Designing a minibinder for a bacterial SOS response associated peptidase

This site on the SOS response associated peptidase (SRAP) poses a problem of mixed chemistry. Leucine, valine, proline and tyrosine lie among arginines, lysines and exposed backbone, so a binder must cover greasy surface without stranding the polar groups beside it. All structures and outcomes here are computed rather than measured, and statements about binding are predictions drawn from modelled interfaces.

The target sequence: MCGGIEYQGEKIYFPNPQARLPVRLRSGDVTWVTWGNRKQEANSNFPNGGWARLNSIYAGKWKPWHPRPVLIAADQFMEKDRDGQSHWIPLDSSMVIQGLLAERKNTQRVYVVTINTPPEYAWIHDRWPRLVRLKQ

The starting binder, 63 residues long: MIEERTFEEIMLEFFEMMVLAGDIDLDEVDDFMEDYGVDDPEEERRAMEFFRRIRRRLRRRRQ

Predicted structure:
């Protein structure tokens, strides 16, 4: 699964308990939102983890968290292979990561929407961030 | 190969999927439209068409 992003020269590793993701606004500016919900937080208001499978969203499983679509800005994202090696995948300037904003008790968390990995990258990992291309 | 779309197109497409899947209640559409930014008449028109389409689909399900 996607384990990090790079944005404007800063690498953000999702296991870091302080990890926040740049959520892209319509204006092009970003707002920073906490990534997911780590087990160590012991926070029962949000699903554990930081990823949302597209098929779980399509199955209606996110209703309790009042989900909203958002876009995550990133210059690269990182995936680890089975040997633990990190692979940084560059994104061109038009590409963004599909996110899901969850809300509970006036707090918000962002989840990376994931798909099955495209064939050309399946040797790395079987789960991949959902990428979308934004018209300028 | 990913087709380019406007911010609004991406957001409305995914929002529609989530409404049809049951992740989002139809009552929440007005809140989404307020957050969507209604300053652009084209985007407002597209959002209103989306809203009408969703209401029609939900009415058919109730029958």
């Amino acid at each position: 699964m996607c384990g990090g992003i790079e944005y404007q020269g800063e690498k953000i590793y999702f296991p870091n308990p302080q990890a926040r993701l740049p959520v892209r606004l319509r204006s092009g500016d970003v707002t920073w939102v906490t990534w997911g919900n780590r087990k160590q937080e012991a926070n029962s208001n949000f699903p554990n983890g930081g990823w949302a499978r597209l098929n779980s969203i399509y199955a209606g499983k996110w209703k309790p968290w009042h989900p909203r679509p958002v876009l995550i800005a990133a210059d690269q994202f990182m995936e680890k292979d089975r040997d633990g090696q990190s692979h940084w995948i560059p994104l061109d300037s038009s590409m963004v990561i599909q996110g899901l904003l969850a809300e509970r008790k006036n707090t918000q968390r962002v989840y990376v929407v994931t798909i099955n990995t495209p064939p050309e990258y399946a040797w790395i990992h079987d789960r991949w961030p959902r990428l979308v291309r934004l018209k300028q | 190969m990913i087709e380019e779309r406007t911010f609004e197109e991406i957001m409305l497409e995914f929002f529609e999927m989530m409404v049809l899947a049951g992740d989002i209640d139809l009552d929440e559409v007005d809140d989404f439209m307020e957050d969507y930014g209604v300053d652009d008449p084209e985007e407002e028109r597209r959002a209103m068409e989306f809203f009408r389409r969703i209401r029609r689909r939900l009415r058919r399900r109730r029958q």

Every substitution is in the binder, and each mutant is built from and compared with the best design so far, initially the starting binder.

1. What follows from changing glycine 37 to glutamine and aspartate 40 to glutamate? Both sit in a loop by target Arg26, which the glycine backbone hydrogen-bonds and the aspartate only grazes. Predicted binding is about the same, and the starting design stays. Neither new residue keeps a steady contact, while binder Glu28 trades a salt bridge to target Arg68 for a hydrogen bond to target His66. The loop seems to contribute little.

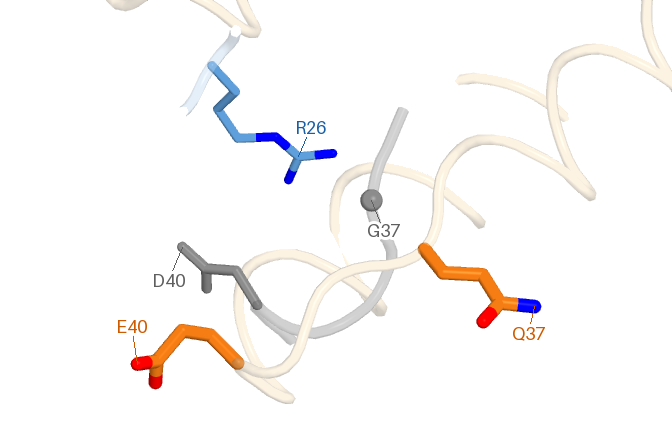
Glycine 37 to glutamine and aspartate 40 to glutamate near target Arg26, with old side chains gray, new ones orange and target residues blue. Dashes in these pictures mark polar contacts in a single prediction; a bond that most other predictions lack is treated as absent in the text.

2. How does the binder take glutamate 3 to lysine, glycine 22 to isoleucine and aspartate 23 to glutamine? The first two loop residues hardly reach the target, but Asp23 hydrogen-bonds to the target backbone at Lys61, Trp62 and Lys63. Predicted binding is weaker, with no reliable pose, and the mutant is dropped. A short carboxylate suits a cluster of backbone NH groups, which longer, neutral glutamine may fit poorly, though the substitutions cannot be separated.

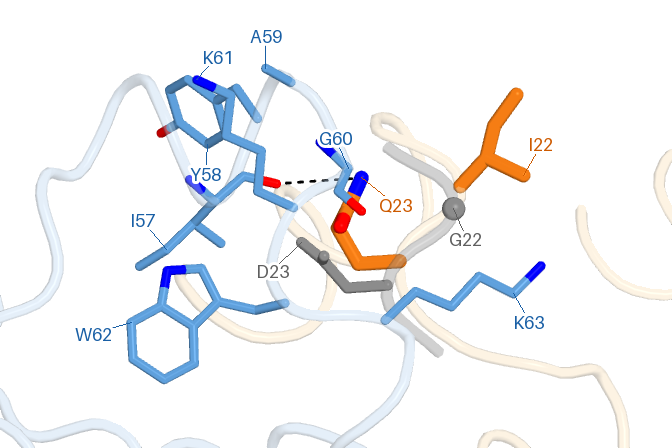
Aspartate 23 to glutamine and glycine 22 to isoleucine beside target Ile57 through Lys63.

3. What about phenylalanine 7 to isoleucine with tyrosine 36 to phenylalanine? Phe7, in the first helix, rests against target Leu25, Arg26 and Leu71, while Tyr36, in the second, brushes that arginine. The pair is rejected, as predicted binding is far weaker and the placement uncertain. Branched isoleucine may fail to cover what a flat ring covers, although the lost tyrosine hydroxyl could also matter.

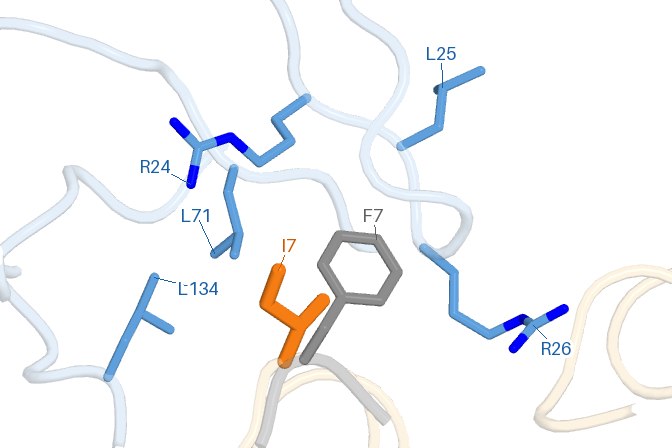
Phenylalanine 7 to isoleucine near target Leu25, Arg26 and Leu71.

4. Does it matter if isoleucine 2 goes to tryptophan and phenylalanine 7 to glutamate? Ile2 lies along the target strand from Leu131 to Arg133, and Phe7 covers the leucine patch. Predicted binding weakens, no dependable pose emerges, and neither is kept. Glutamate might pair with target Arg26, but it puts charge against leucines, and tryptophan may crowd the strand.

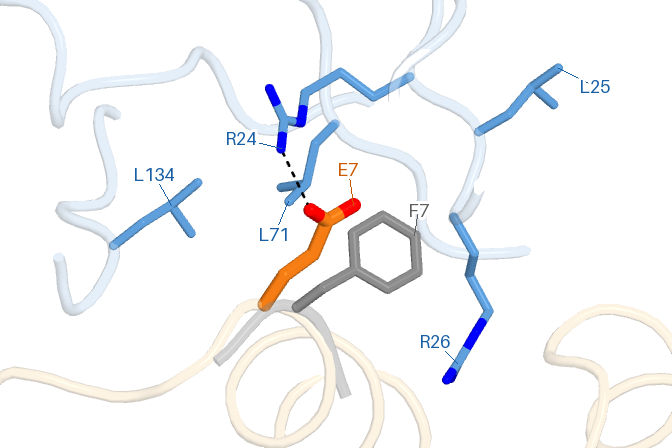
Phenylalanine 7 to glutamate near target Leu25, Arg26 and Leu71.

5. What comes of glutamate 4 to glutamine, arginine 5 to glutamate and aspartate 23 to phenylalanine? Glu4 leans on target Arg133 and Lys135, Arg5 pairs backbone to backbone with them, and Asp23 holds the backbone around target Trp62. Predicted binding is much weaker, without a trustworthy pose, so the mutant is discarded. Phenylalanine cannot replace the aspartate's side-chain hydrogen bonds, a plausible part of the loss.

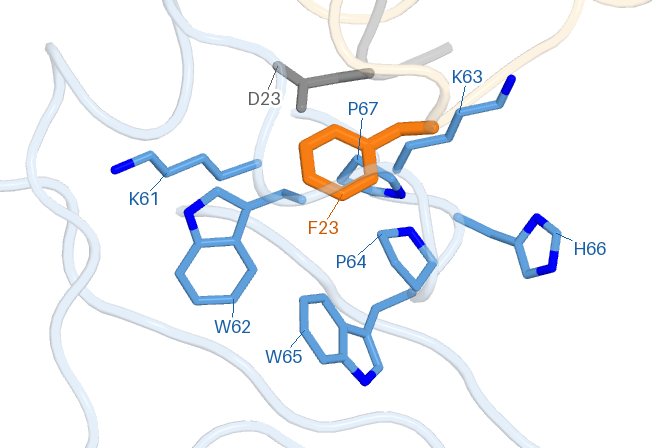
Aspartate 23 to phenylalanine, overlaid on the earlier pose beside target Lys61 through Pro67.

6. Where do alanine 21 to tyrosine, aspartate 25 to phenylalanine and glutamate 28 to serine lead? Ala21, late in the first helix, touches target Tyr58, and the acids form salt bridges with target Lys63 and Arg68, respectively. They lead to weaker predicted binding and a doubtful pose, and are set aside. Lost charge pairing or crowding at position 21 could each be responsible.

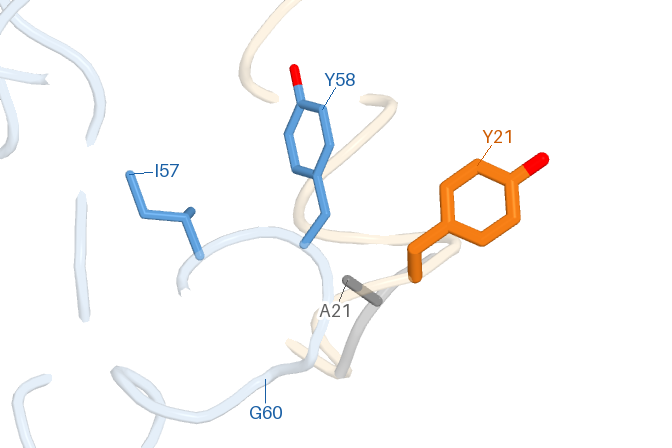
Alanine 21 to tyrosine near target Ile57, Tyr58 and Gly60.

7. What is the effect of arginine 5 to phenylalanine with alanine 21 to histidine? The arginine binds target Arg133 and Lys135 through its backbone, and the alanine meets target Tyr58. Predicted binding is far weaker, the binder cannot be placed with confidence, and both are dropped. A ring at position 21 again accompanies a loss, suggesting limited room, though position 5 may share the blame.

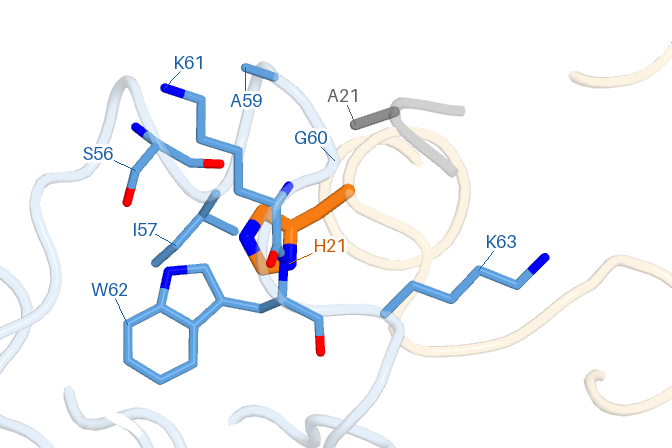
Alanine 21 to histidine, overlaid on the earlier pose near target Ile57, Gly60 and Trp62.

8. How do methionine 18 to lysine and aspartate 25 to tyrosine fare? Met18, on the first helix, nestles among target Ile57, Pro67, Arg68, Pro69 and Leu100, and Asp25 pairs with target Lys63. With much weaker predicted binding and no settled pose, the mutant is rejected. Lysine probably buries a charge in a greasy hollow, while tyrosine gives up the salt bridge.

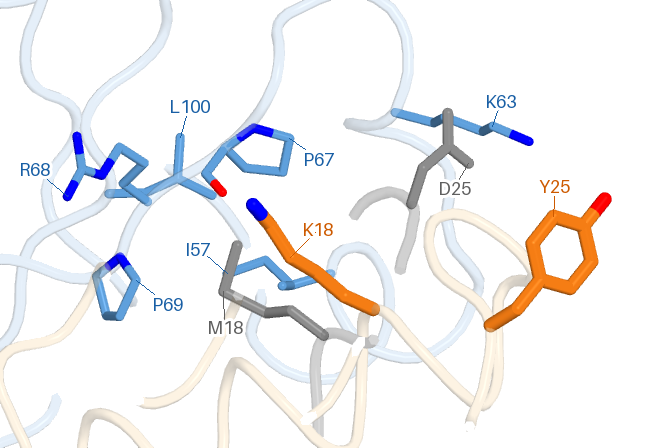
Methionine 18 to lysine and aspartate 25 to tyrosine near target Ile57, Lys63, Pro69 and Leu100.

9. What happens with glutamate 4 to aspartate, phenylalanine 7 to valine and glycine 22 to glutamine? Glu4 lies against target Arg133 and Lys135, Phe7 against the leucine patch, and Gly22 just skims target Gly60 and Lys63. Predicted binding is far weaker and the pose unreliable, so the starting design remains. Valine, like isoleucine and glutamate, may be a poor substitute for the ring, although none is tested alone.

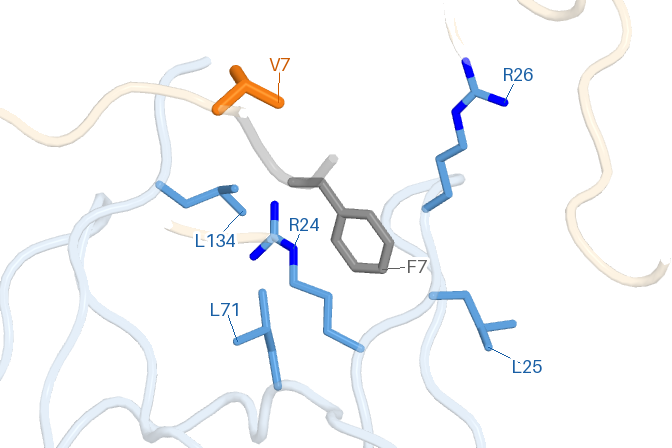
Phenylalanine 7 to valine, overlaid on the earlier pose near target Leu25, Arg26 and Leu71.

10. What do phenylalanine 14 to leucine and aspartate 31 to glutamate do? Phe14, midway along the first helix, contacts target Leu54, Ile57, Pro69, Gln98 and Val113, while Asp31, in the second, scarcely reaches target Arg68. Predicted binding is essentially unchanged, and the pair is not adopted. Leucine retains only Pro69 and Gln98, but Glu31 forms a salt bridge with Arg68, and binder Glu13 with target Arg130. These gains may offset the lost packing.

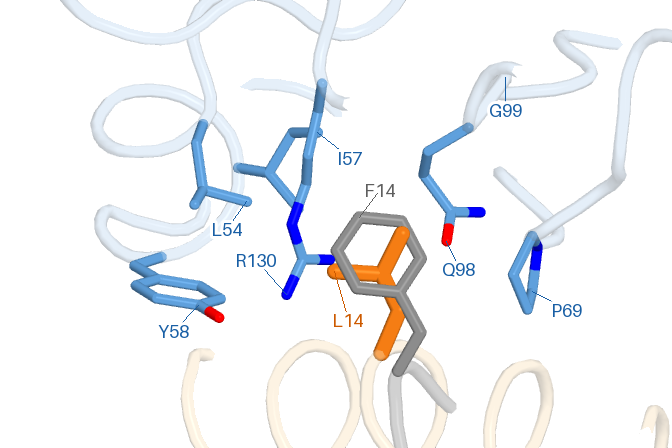
Phenylalanine 14 to leucine near target Leu54, Ile57, Pro69 and Gln98.

11. What results from glutamate 8 to asparagine and methionine 17 to glutamate? Both are in the first helix, where Glu8 forms a salt bridge with target Arg26 and Met17 lies against target Tyr58. Predicted binding is stronger, and this becomes the best design so far. Asn8 only grazes Arg26, but Glu17 keeps the tyrosine packing, hydrogen-bonds to it and makes a salt bridge with target Arg130. Binder Glu28 also hydrogen-bonds to target His66. The glutamate's polar contacts are a likely, though unisolated, source of the gain.

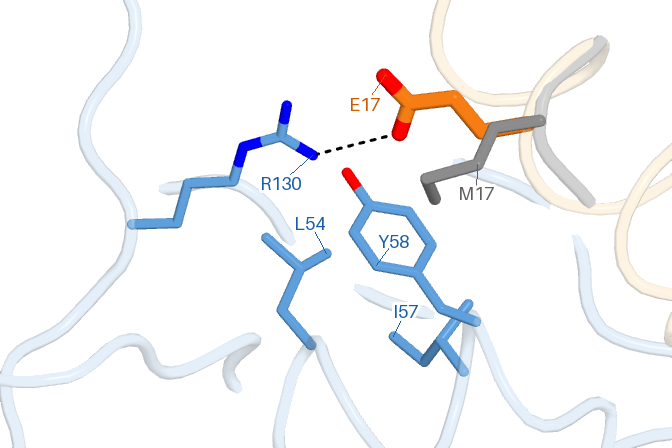
Methionine 17 to glutamate near target Tyr58 and Arg130.

12. What if glutamate 17 goes to aspartate and glutamate 28 to valine? Glu17 engages target Tyr58 and Arg130, and Glu28, in the second helix, engages target His66 and Arg68. Predicted binding becomes far weaker, with no credible pose, and both glutamates stay. Aspartate keeps the charge but may lack the reach of glutamate or methionine, and valine offers neither polar interaction.

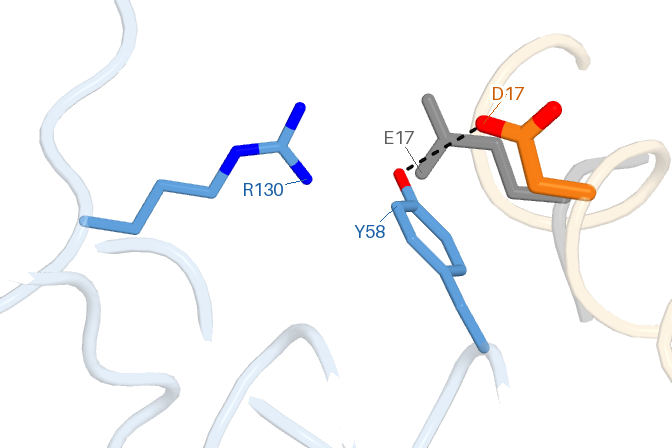
Glutamate 17 to aspartate near target Tyr58 and Arg130.

13. How do glutamate 4 to phenylalanine, phenylalanine 14 to leucine and glutamate 28 to leucine combine? Glu4 touches target Arg133 and Lys135, Phe14 the surface around target Pro69, and Glu28 target His66 and Arg68. The combination is dropped, with much weaker predicted binding and an uncertain pose. Leu14 is tolerated in mutant 10, so suspicion falls on removing acids beside positive target residues, though leucine also lacks its earlier partner, Glu31.

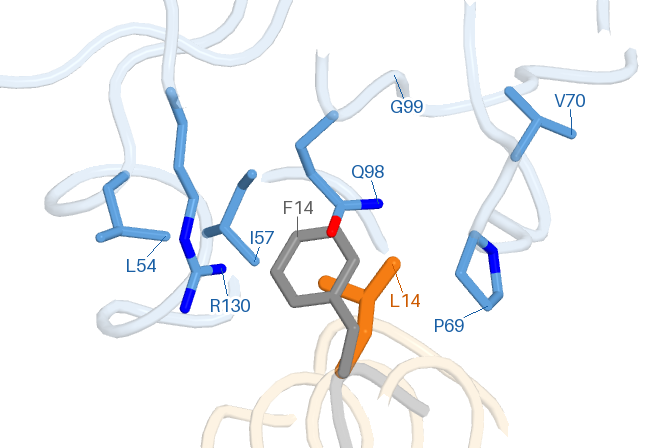
Phenylalanine 14 to leucine, overlaid on the earlier pose near target Ile57, Pro69 and Gln98.

14. What follows from phenylalanine 14 to methionine and phenylalanine 15 to methionine? Both rings touch target Pro69, and Phe14 extends to target Leu54, Ile57, Gln98 and Val113. Stronger predicted binding makes this the best design so far. Met14 meets target Ile57, Tyr58, Pro69 and Gln98, Met15 keeps Pro69, and binder Met11 gains target Leu71. Flexible side chains may let the helix settle more closely. Binder Glu17 loses its hydrogen bond and salt bridge, so those appear dispensable here.

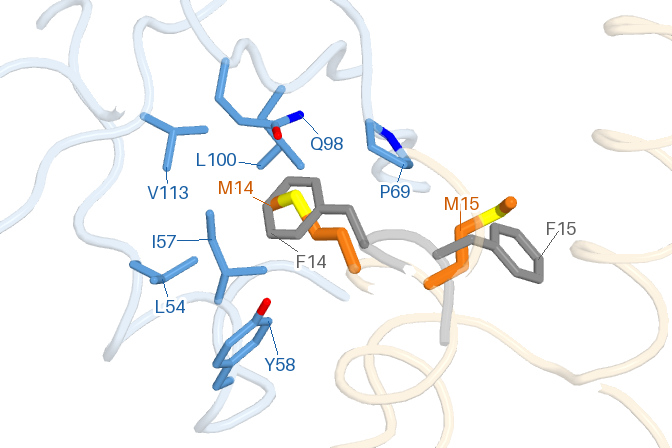
Phenylalanines 14 and 15 to methionine near target Ile57, Tyr58, Pro69 and Gln98.

15. What about glutamate 17 to lysine, glycine 22 to threonine and aspartate 23 to proline? Glu17 rests on target Tyr58, Gly22 brushes target Lys63, and Asp23 bonds to the neighboring target backbone. Predicted binding is far weaker, no convincing pose is found, and nothing carries forward. Proline removes the carboxylate and constrains the loop, and lysine may be repelled by target Arg130.

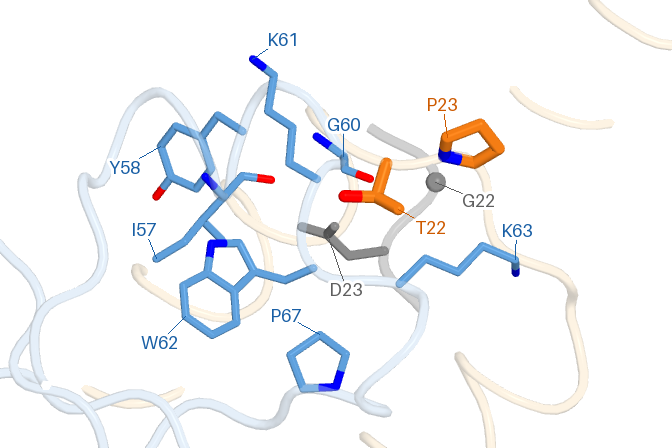
Aspartate 23 to proline and glycine 22 to threonine, overlaid on the earlier pose near target Gly60 through Lys63.

16. How does the binder respond to arginine 5 to lysine and aspartate 23 to alanine? Arg5 pairs with the target backbone at Arg133 and Lys135 but sits near the like charge of target Arg130, while Asp23 bonds to target Lys61 through Lys63. Much weaker predicted binding rules the mutant out. Lys5 preserves the backbone pairing, whereas Ala23 makes only glancing contact. The aspartate's lost hydrogen bonds are the likely cause, and a new one from binder Gly22 to target Lys63 seems not to compensate.

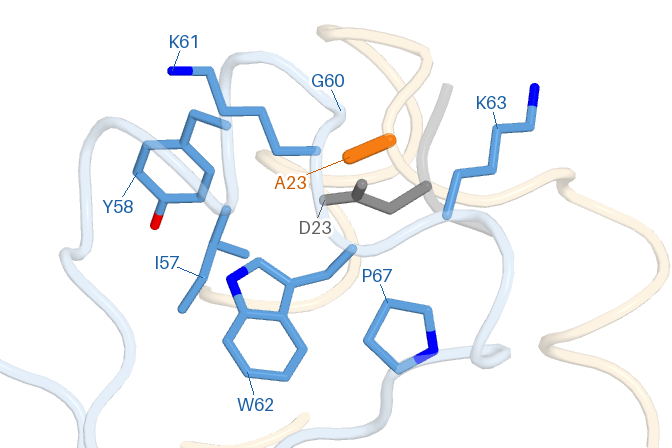
Aspartate 23 to alanine near target Lys61, Trp62, Lys63 and Pro67.

17. What do glutamate 3 to proline, arginine 5 to lysine and isoleucine 54 to valine bring? Glu3 grazes target Arg133, Arg5 holds its backbone pairing near target Arg130, and binder Ile54, in the third helix, has no lasting target contact. Predicted binding is stronger, and all three are kept. Pro3 still only grazes, Val54 stays clear, and Lys5 retains the pairing without the close like charge. Binder Met14 gains target Val113. Reduced repulsion or a stiffer loop may help, but the contacts do not settle which. Lysine's success here further implicates Ala23 in mutant 16.

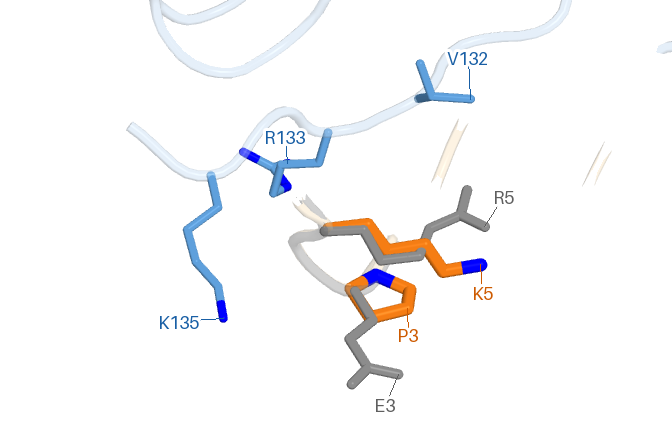
Arginine 5 to lysine and glutamate 3 to proline beside target Val132, Arg133 and Lys135.

Mutant 17 is the best overall, carrying the substitutions from mutants 11 and 14 as well. Its modelled interface is confident, and its predicted binding is far stronger than the starting binder's.

The final sequence: MIPEKTFNEIMLEMMEEMVLAGDIDLDEVDDFMEDYGVDDPEEERRAMEFFRRVRRRLRRRRQ

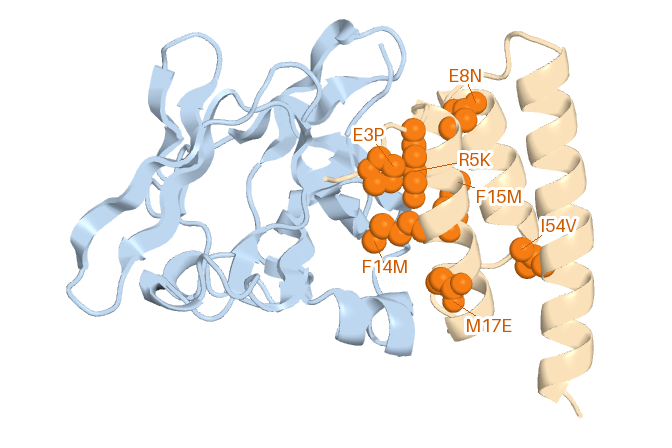
The final complex, with the target pale blue, the binder pale orange and side chains that differ from the start as orange spheres.

Against this target, the predictions favor a hydrophobic helix face with polar anchors on either side. Binder Phe7 covers target Leu25 and Leu71, while flexible methionines at 11, 14, 15 and 18 surround target Pro69 and reach Ile57 and Leu100. On one side, binder Ile2, Glu4 and Lys5 follow the target strand around Arg133, with backbone hydrogen bonds from positions 2 and 5. On the other, binder Asp23 caps the target backbone from Lys61 to Lys63, and every mutant replacing it has weaker predicted binding. Beside target Tyr58, the predictions favor glutamate at binder position 17 and a small residue at 21.

They disfavor losing the ring at binder position 7, placing charge at 18, putting rings at 21, shortening or reversing the acid at 17, and removing acids at 25 and 28, near the target's positive residues. Because every mutant combines substitutions, these preferences for single positions remain inferences.